Client: A leucine in one of the target's loops touches all three CDRs of my nanobody. The target is Rv2302, an uncharacterized Mycobacterium tuberculosis protein.

Target sequence: MHAKVGDYLVVKGTTTERHDQHAEIIEVRSADGSPPYVVRWLVNGHETTVYPGSDAVVVTATEHAEAEKRAAARAGHAAT

Starting nanobody: EVQVVESGGGLVQPGGSLRLSCAASGFSFERVETIIGWYRQAPGNQHERVAIIYPLGNTNYPDSVKGRFTISRDNAKNTGYLQMNSLKSEDTAVYYCATIVLLEGHGPEFYWGQGTQVTVSS

Folding the sequences together gives this model.
């Protein structure tokens, strides 16, 4: 597993009462992008260090950059 | 279809107050964990996040607005709010609401409104 700052971690829920958990990766200590990561949990904004298991996936910043670039273009239309 | 619509912008004197609203449709804050964020952009500047509220109610603000701006939400009305007090000319910008929807099996999904103009001028 390899990640960069700004990527998201999605940890799968295993029960009907346990939803998927989403986090933003805010620190990567390794040179190769391997775990552990410092993450900010999106349910409450709290920061923890995680060693992701097989129940976790990385959603890259590149996949989100297109959505944010589109949003920033709409926001930037007030160029006067 | 998901929509996000801001309202409540306008012209106000320095020291005045405005309350912005962010109405979402096409999903429910009560059924899906959603982050609400307020952002602003003045001409020639980058976007600045001015407030965020997480699904569990935790909030965060940059120092430029801390103590003057308050984010809140009413999940039953599917609406977020930004109370802006003690407004300064530096607060003049287009204000955007973003909803960040935490869907099962997906990365976070971002939905942006079209923006509402806030002008602080004497």
């Amino acid at each position: 597993m390899h990640a960069k700052v700004g990527d998201y971690l999605v940890v799968k829920g295993t029960t009907t009462e346990r939803h998927d958990q989403h986090a933003e990766i805010i620190e990567v200590r390794s040179a190769d992008g391997s775990p552990p990561y410092v993450v900010r949990w999106l349910v409450n904004g709290h920061e923890t260090t995680v060693y992701p298991g097989s129940d976790a996936v990385v959603v890259t910043a590149t996949e989100h950059a297109e959505a944010e670039k589109r949003a920033a273009a709409r926001a930037g239309h007030a160029a006067t | 279809e998901v929509q996000v619509v801001e309202s409540g912008g306008g012209l106000v004197q320095p020291g005045g107050s405005l309350r912005l609203s962010c109405a979402a449709s096409g999903f429910s804050f009560e059924r899906v964990e959603t982050i609400i964020g307020w952002y602003r952009q003045a001409p020639g500047n980058q976007h600045e996040r001015v407030a965020i509220i997480y699904p569990l109610g935790n909030t965060n603000y940059p120092d430029s607005v801390k103590g003057r701006f308050t984010i809140s939400r009413d999940n039953a009305k599917n609406t977020g709010y930004l109370q802006m007090n003690s407004l300064k000319s530096e607060d003049t910008a287009v204000y955007y609401c973003a909803t960040i929807v935490l869907l099962e099996g997906h990365g976070p999904e971002f939905y942006w409104g079209q923006g509402t103009q806030v002008t602080v001028s004497s």

Consultant: That is target Leu42, numbering sequentially along each chain rather than by an antibody scheme. Every structure and outcome here is computed, with no affinity measurement behind it.

Client: Does the p.Tyr54Phe variant retain less affinity than our first baseline, the starting nanobody?

Consultant: Yes, it is predicted to retain less. In CDR2, Tyr54 lies against the target loop from Leu42 to Gly45. Without its hydroxyl, the ring loses target Val43, which may explain the drop.

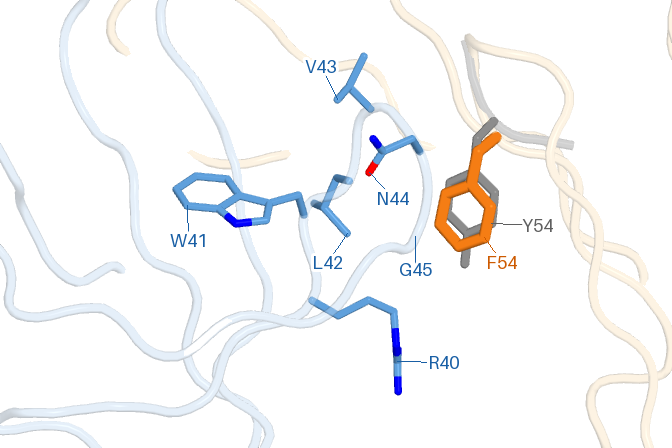
The p.Tyr54Phe substitution, with the old side chain gray, the new one orange and target Arg40 to Gly45 blue. Each close-up shows one of several predicted models, with close polar atoms joined by dashes; the text follows the consensus of the predictions, so the two can differ.

Client: For deciding what to keep, should p.Gly105Arg bind worse than the baseline?

Consultant: No, predicted binding is about the same. This CDR3 position keeps its backbone hydrogen bond to target Asp20. Arginine brings a like charge near target Lys12, perhaps offset by a new salt bridge between binder Glu109 and target Arg70.

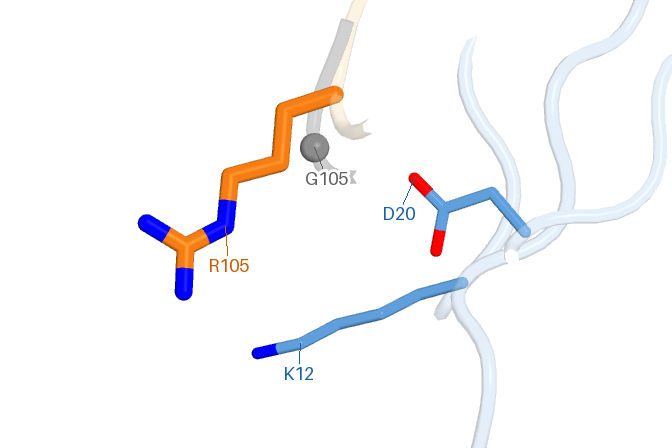
The p.Gly105Arg substitution with target Lys12 and Asp20.

Client: What is the impact of p.Tyr54Ser on binding strength?

Consultant: Predicted strength falls sharply. Serine removes the ring that covers the target loop, probably a key support, but the binder cannot be placed reliably enough to describe new contacts.

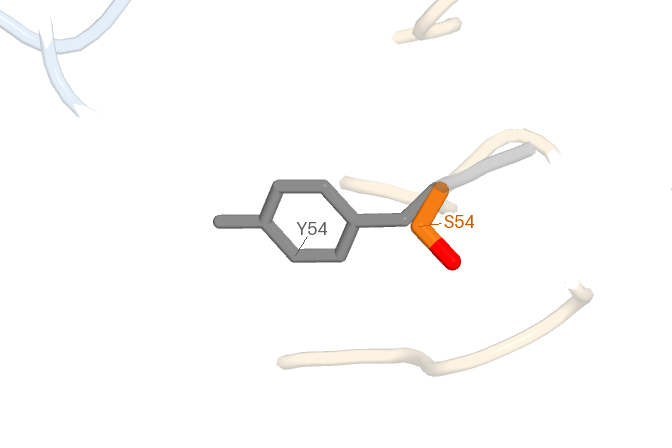
The p.Tyr54Ser substitution, with the old binder overlaid on the new pose and no target residue near enough to draw.

Client: Were the binder to carry p.Pro108Leu, how would it fare?

Consultant: Worse, by the prediction. Leucine keeps this CDR3 proline's contacts with target Tyr8 and Leu42 and adds His22 and His64. However, binder Leu102 and His106 lose their contacts with target His22, so the extra bulk may unsettle its neighbours.

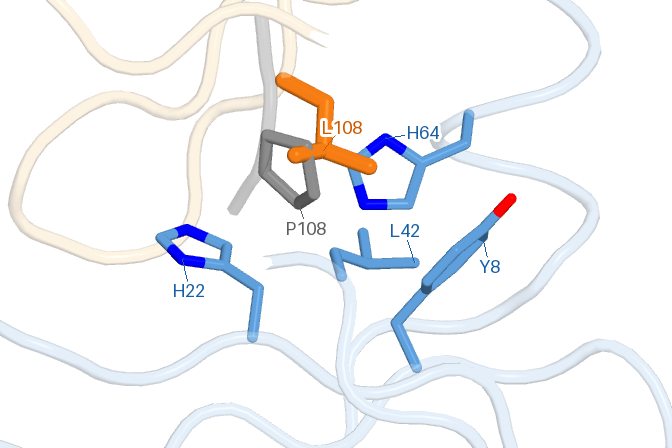
The p.Pro108Leu substitution with target Tyr8, His22, Leu42 and His64.

Client: Would you expect p.Leu56Ile to help engage the target?

Consultant: No, I expect it to hinder engagement. In CDR2, Leu56 touches target Val43 and Asn44 and shares a backbone hydrogen bond with Val43. Isoleucine keeps only the Asn44 contact, and the pose shifts. Branching nearer the backbone may obstruct that bond.

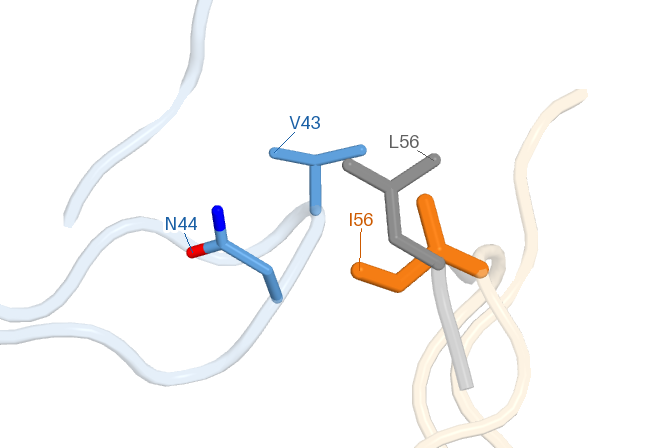
The p.Leu56Ile substitution with target Val43 and Asn44.

Client: Does p.Ile35Val leave binding unchanged?

Consultant: No, predicted binding goes up, making this the baseline. Both side chains rest against target Leu42 from CDR1. The smaller valine may fit more comfortably, though the contacts do not explain the gain.

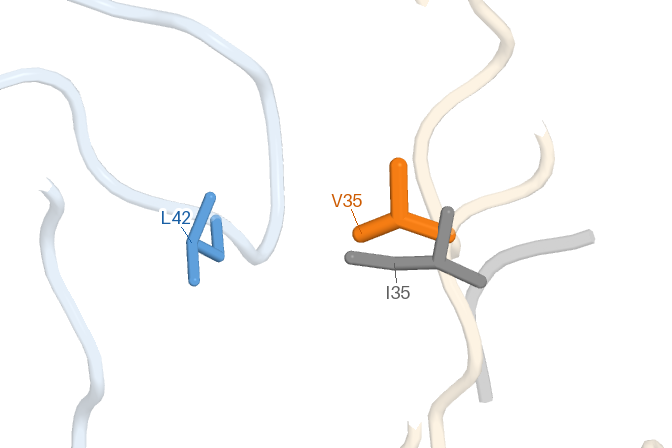
The p.Ile35Val substitution with target Leu42.

Client: Does adding p.Glu104Asp leave less affinity than this baseline has?

Consultant: No, modelled affinity rises, and the substitution carries forward. Either acid in CDR3 hydrogen bonds to target His19 and the backbone of Asp20, despite Asp20's nearby negative charge. The shorter aspartate may sacrifice less flexibility to make the same bonds.

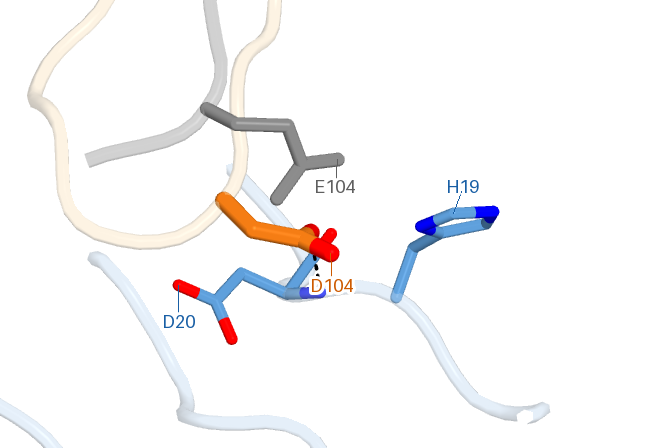
The p.Glu104Asp substitution with target His19 and Asp20.

Client: Should the p.Pro55Val variant bind worse than the baseline?

Consultant: No, it is predicted to bind better and becomes the baseline. Valine keeps proline's contact with target Val43 and adds backbone hydrogen bonds to Leu42 and Val43, plausibly helped by the amide hydrogen that proline lacks. The pose shifts: binder Tyr54 trades target Val43 for Arg40, while binder Phe110 and Trp112 hydrogen bond to target His64 and Glu63, respectively.

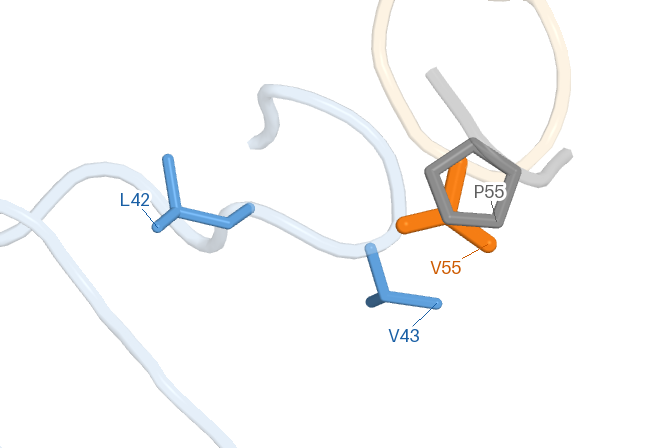
The p.Pro55Val substitution with target Leu42 and Val43.

Client: How does p.Val55Ala affect binding strength?

Consultant: Computed strength decreases greatly. Alanine keeps the local contacts, but the binder moves, and its Pro108 and Phe110 lose their backbone bonds to target Thr62. Valine's bulk may hold an orientation that CDR3 depends on.

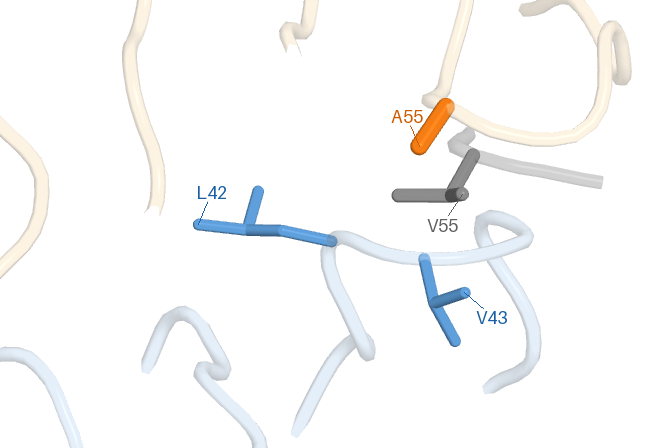
The p.Val55Ala substitution with target Leu42 and Val43.

Client: How would a binder carrying p.Asn58Gly fare?

Consultant: It is predicted to fare worse than the baseline. In CDR2, Asn58 leans on target Asn44, which glycine hardly reaches. The pose shifts and CDR3 loses backbone bonds to target His22 and Thr62, suggesting that a side chain here steadies the wider interface.

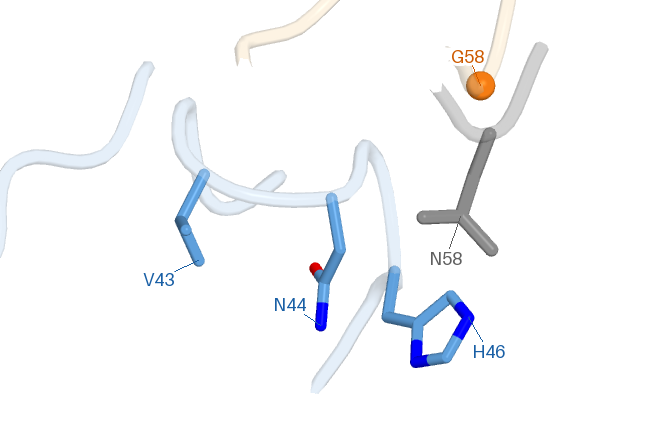
The p.Asn58Gly substitution with target Val43, Asn44 and His46.

Client: Would p.Tyr54Ile help engagement?

Consultant: No, it is expected to hinder it severely. Tyrosine now spans target Arg40, Leu42, Asn44 and Gly45, whereas isoleucine yields no trustworthy arrangement. Hydrophobicity alone seems a poor replacement for a broad, flat ring.

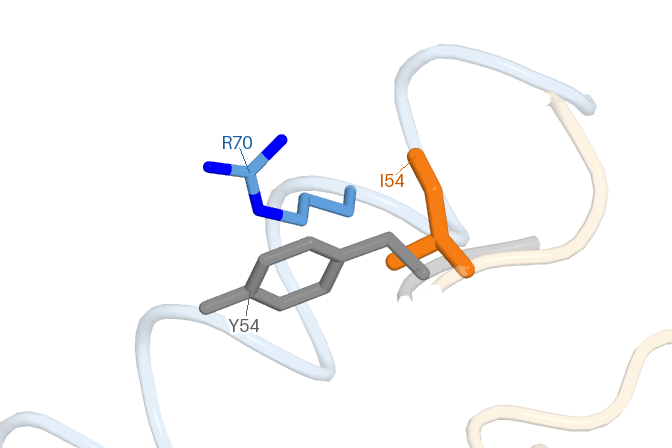
The p.Tyr54Ile substitution with target Arg70, the old binder overlaid on the new pose.

Client: On the current baseline, does p.Tyr54Phe leave binding unchanged?

Consultant: Yes, predicted binding is about level, and tyrosine stays. Phenylalanine preserves the same target partners, although the pose shifts. The target Val43 contact it loses in the starting design is already absent here, which may be why the hydroxyl matters less.

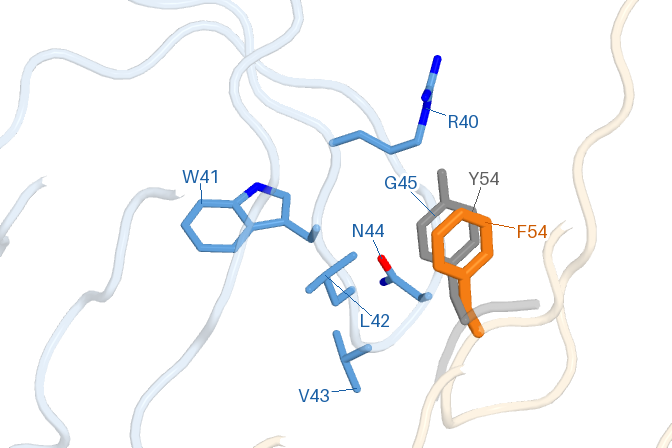
The p.Tyr54Phe substitution with target Arg40 to Gly45.

Client: Does the p.Pro108Val variant retain less affinity?

Consultant: Yes, computed affinity is lower. Valine keeps proline's contacts with target Tyr8, His22 and Thr62 and adds Ala61. As with leucine, however, binder His106 loses its backbone bond to target His22. Proline's rigidity may help shape CDR3.

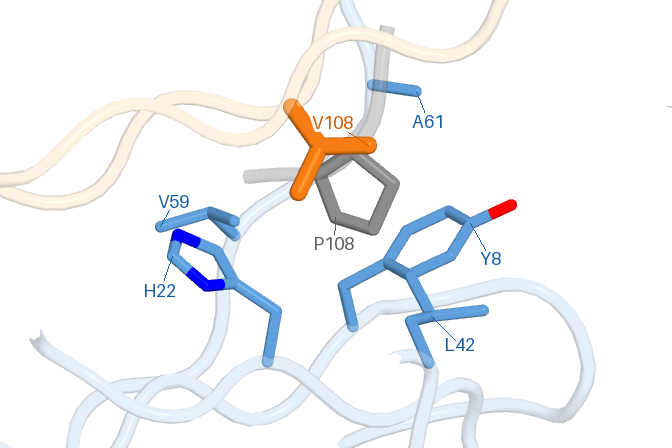
The p.Pro108Val substitution with target Tyr8, His22, Leu42, Val59 and Ala61.

Client: Should p.Asn58Thr bind worse than the baseline?

Consultant: No, the prediction is about the same, so asparagine stays. Threonine replaces packing against target Asn44 with a hydrogen bond to its backbone, apparently a fair exchange.

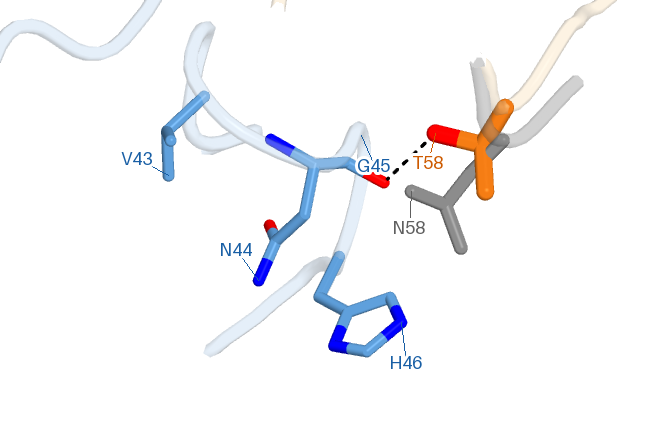
The p.Asn58Thr substitution with target Val43 to His46.

Client: What does p.Asp104Ser do to binding strength?

Consultant: Predicted strength dips slightly. Serine only grazes target His19 and Asp20, giving up aspartate's hydrogen bonds. Removing the charge repulsion with Asp20 may soften that loss.

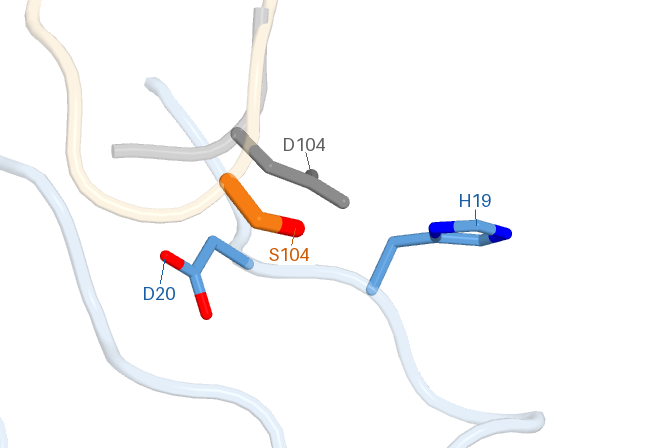
The p.Asp104Ser substitution with target His19 and Asp20.

Client: Which design comes out best overall?

Consultant: The one carrying p.Ile35Val + p.Pro55Val + p.Glu104Asp, which is predicted to bind far better than the start, with a confidently modelled interface.

Its sequence: EVQVVESGGGLVQPGGSLRLSCAASGFSFERVETVIGWYRQAPGNQHERVAIIYVLGNTNYPDSVKGRFTISRDNAKNTGYLQMNSLKSEDTAVYYCATIVLLDGHGPEFYWGQGTQVTVSS

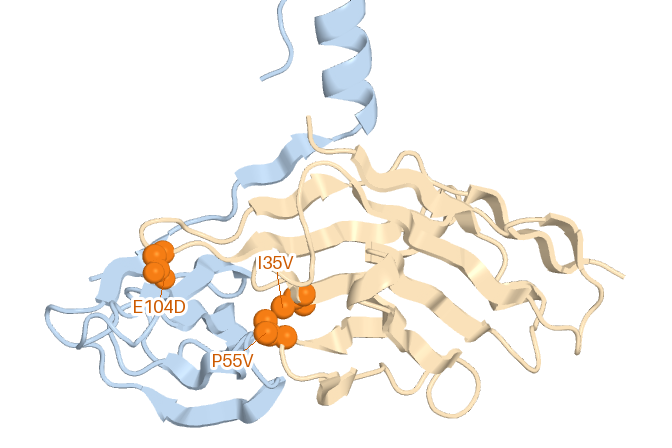
The whole final complex, with the target pale blue, the binder pale orange and side chains that differ from the start as orange spheres.

Client: So what does this target want from a binder?

Consultant: The predictions favor backbone pairing supported by closely fitting side chains. Against the target loop around Leu42, they prefer valine at binder positions 35 and 55, leucine at 56 and a small polar residue, asparagine or threonine, at 58. Binder position 54 calls for an aromatic ring, with tyrosine the safer choice across backgrounds.

In CDR3, they favor aspartate at 104 facing target His19 and Asp20, and proline at 108 against target Tyr8 and His22. Binder Pro108, Phe110 and framework Trp112 also pair with the target backbone at Thr62 and His64, though no variant tests positions 110 or 112.

The largest predicted penalties come from removing the binder's ring at 54 or shrinking 55 to alanine. The predictions also discourage isoleucine at 56, glycine at 58, and leucine or valine at 108, even though those last two touch more of the target.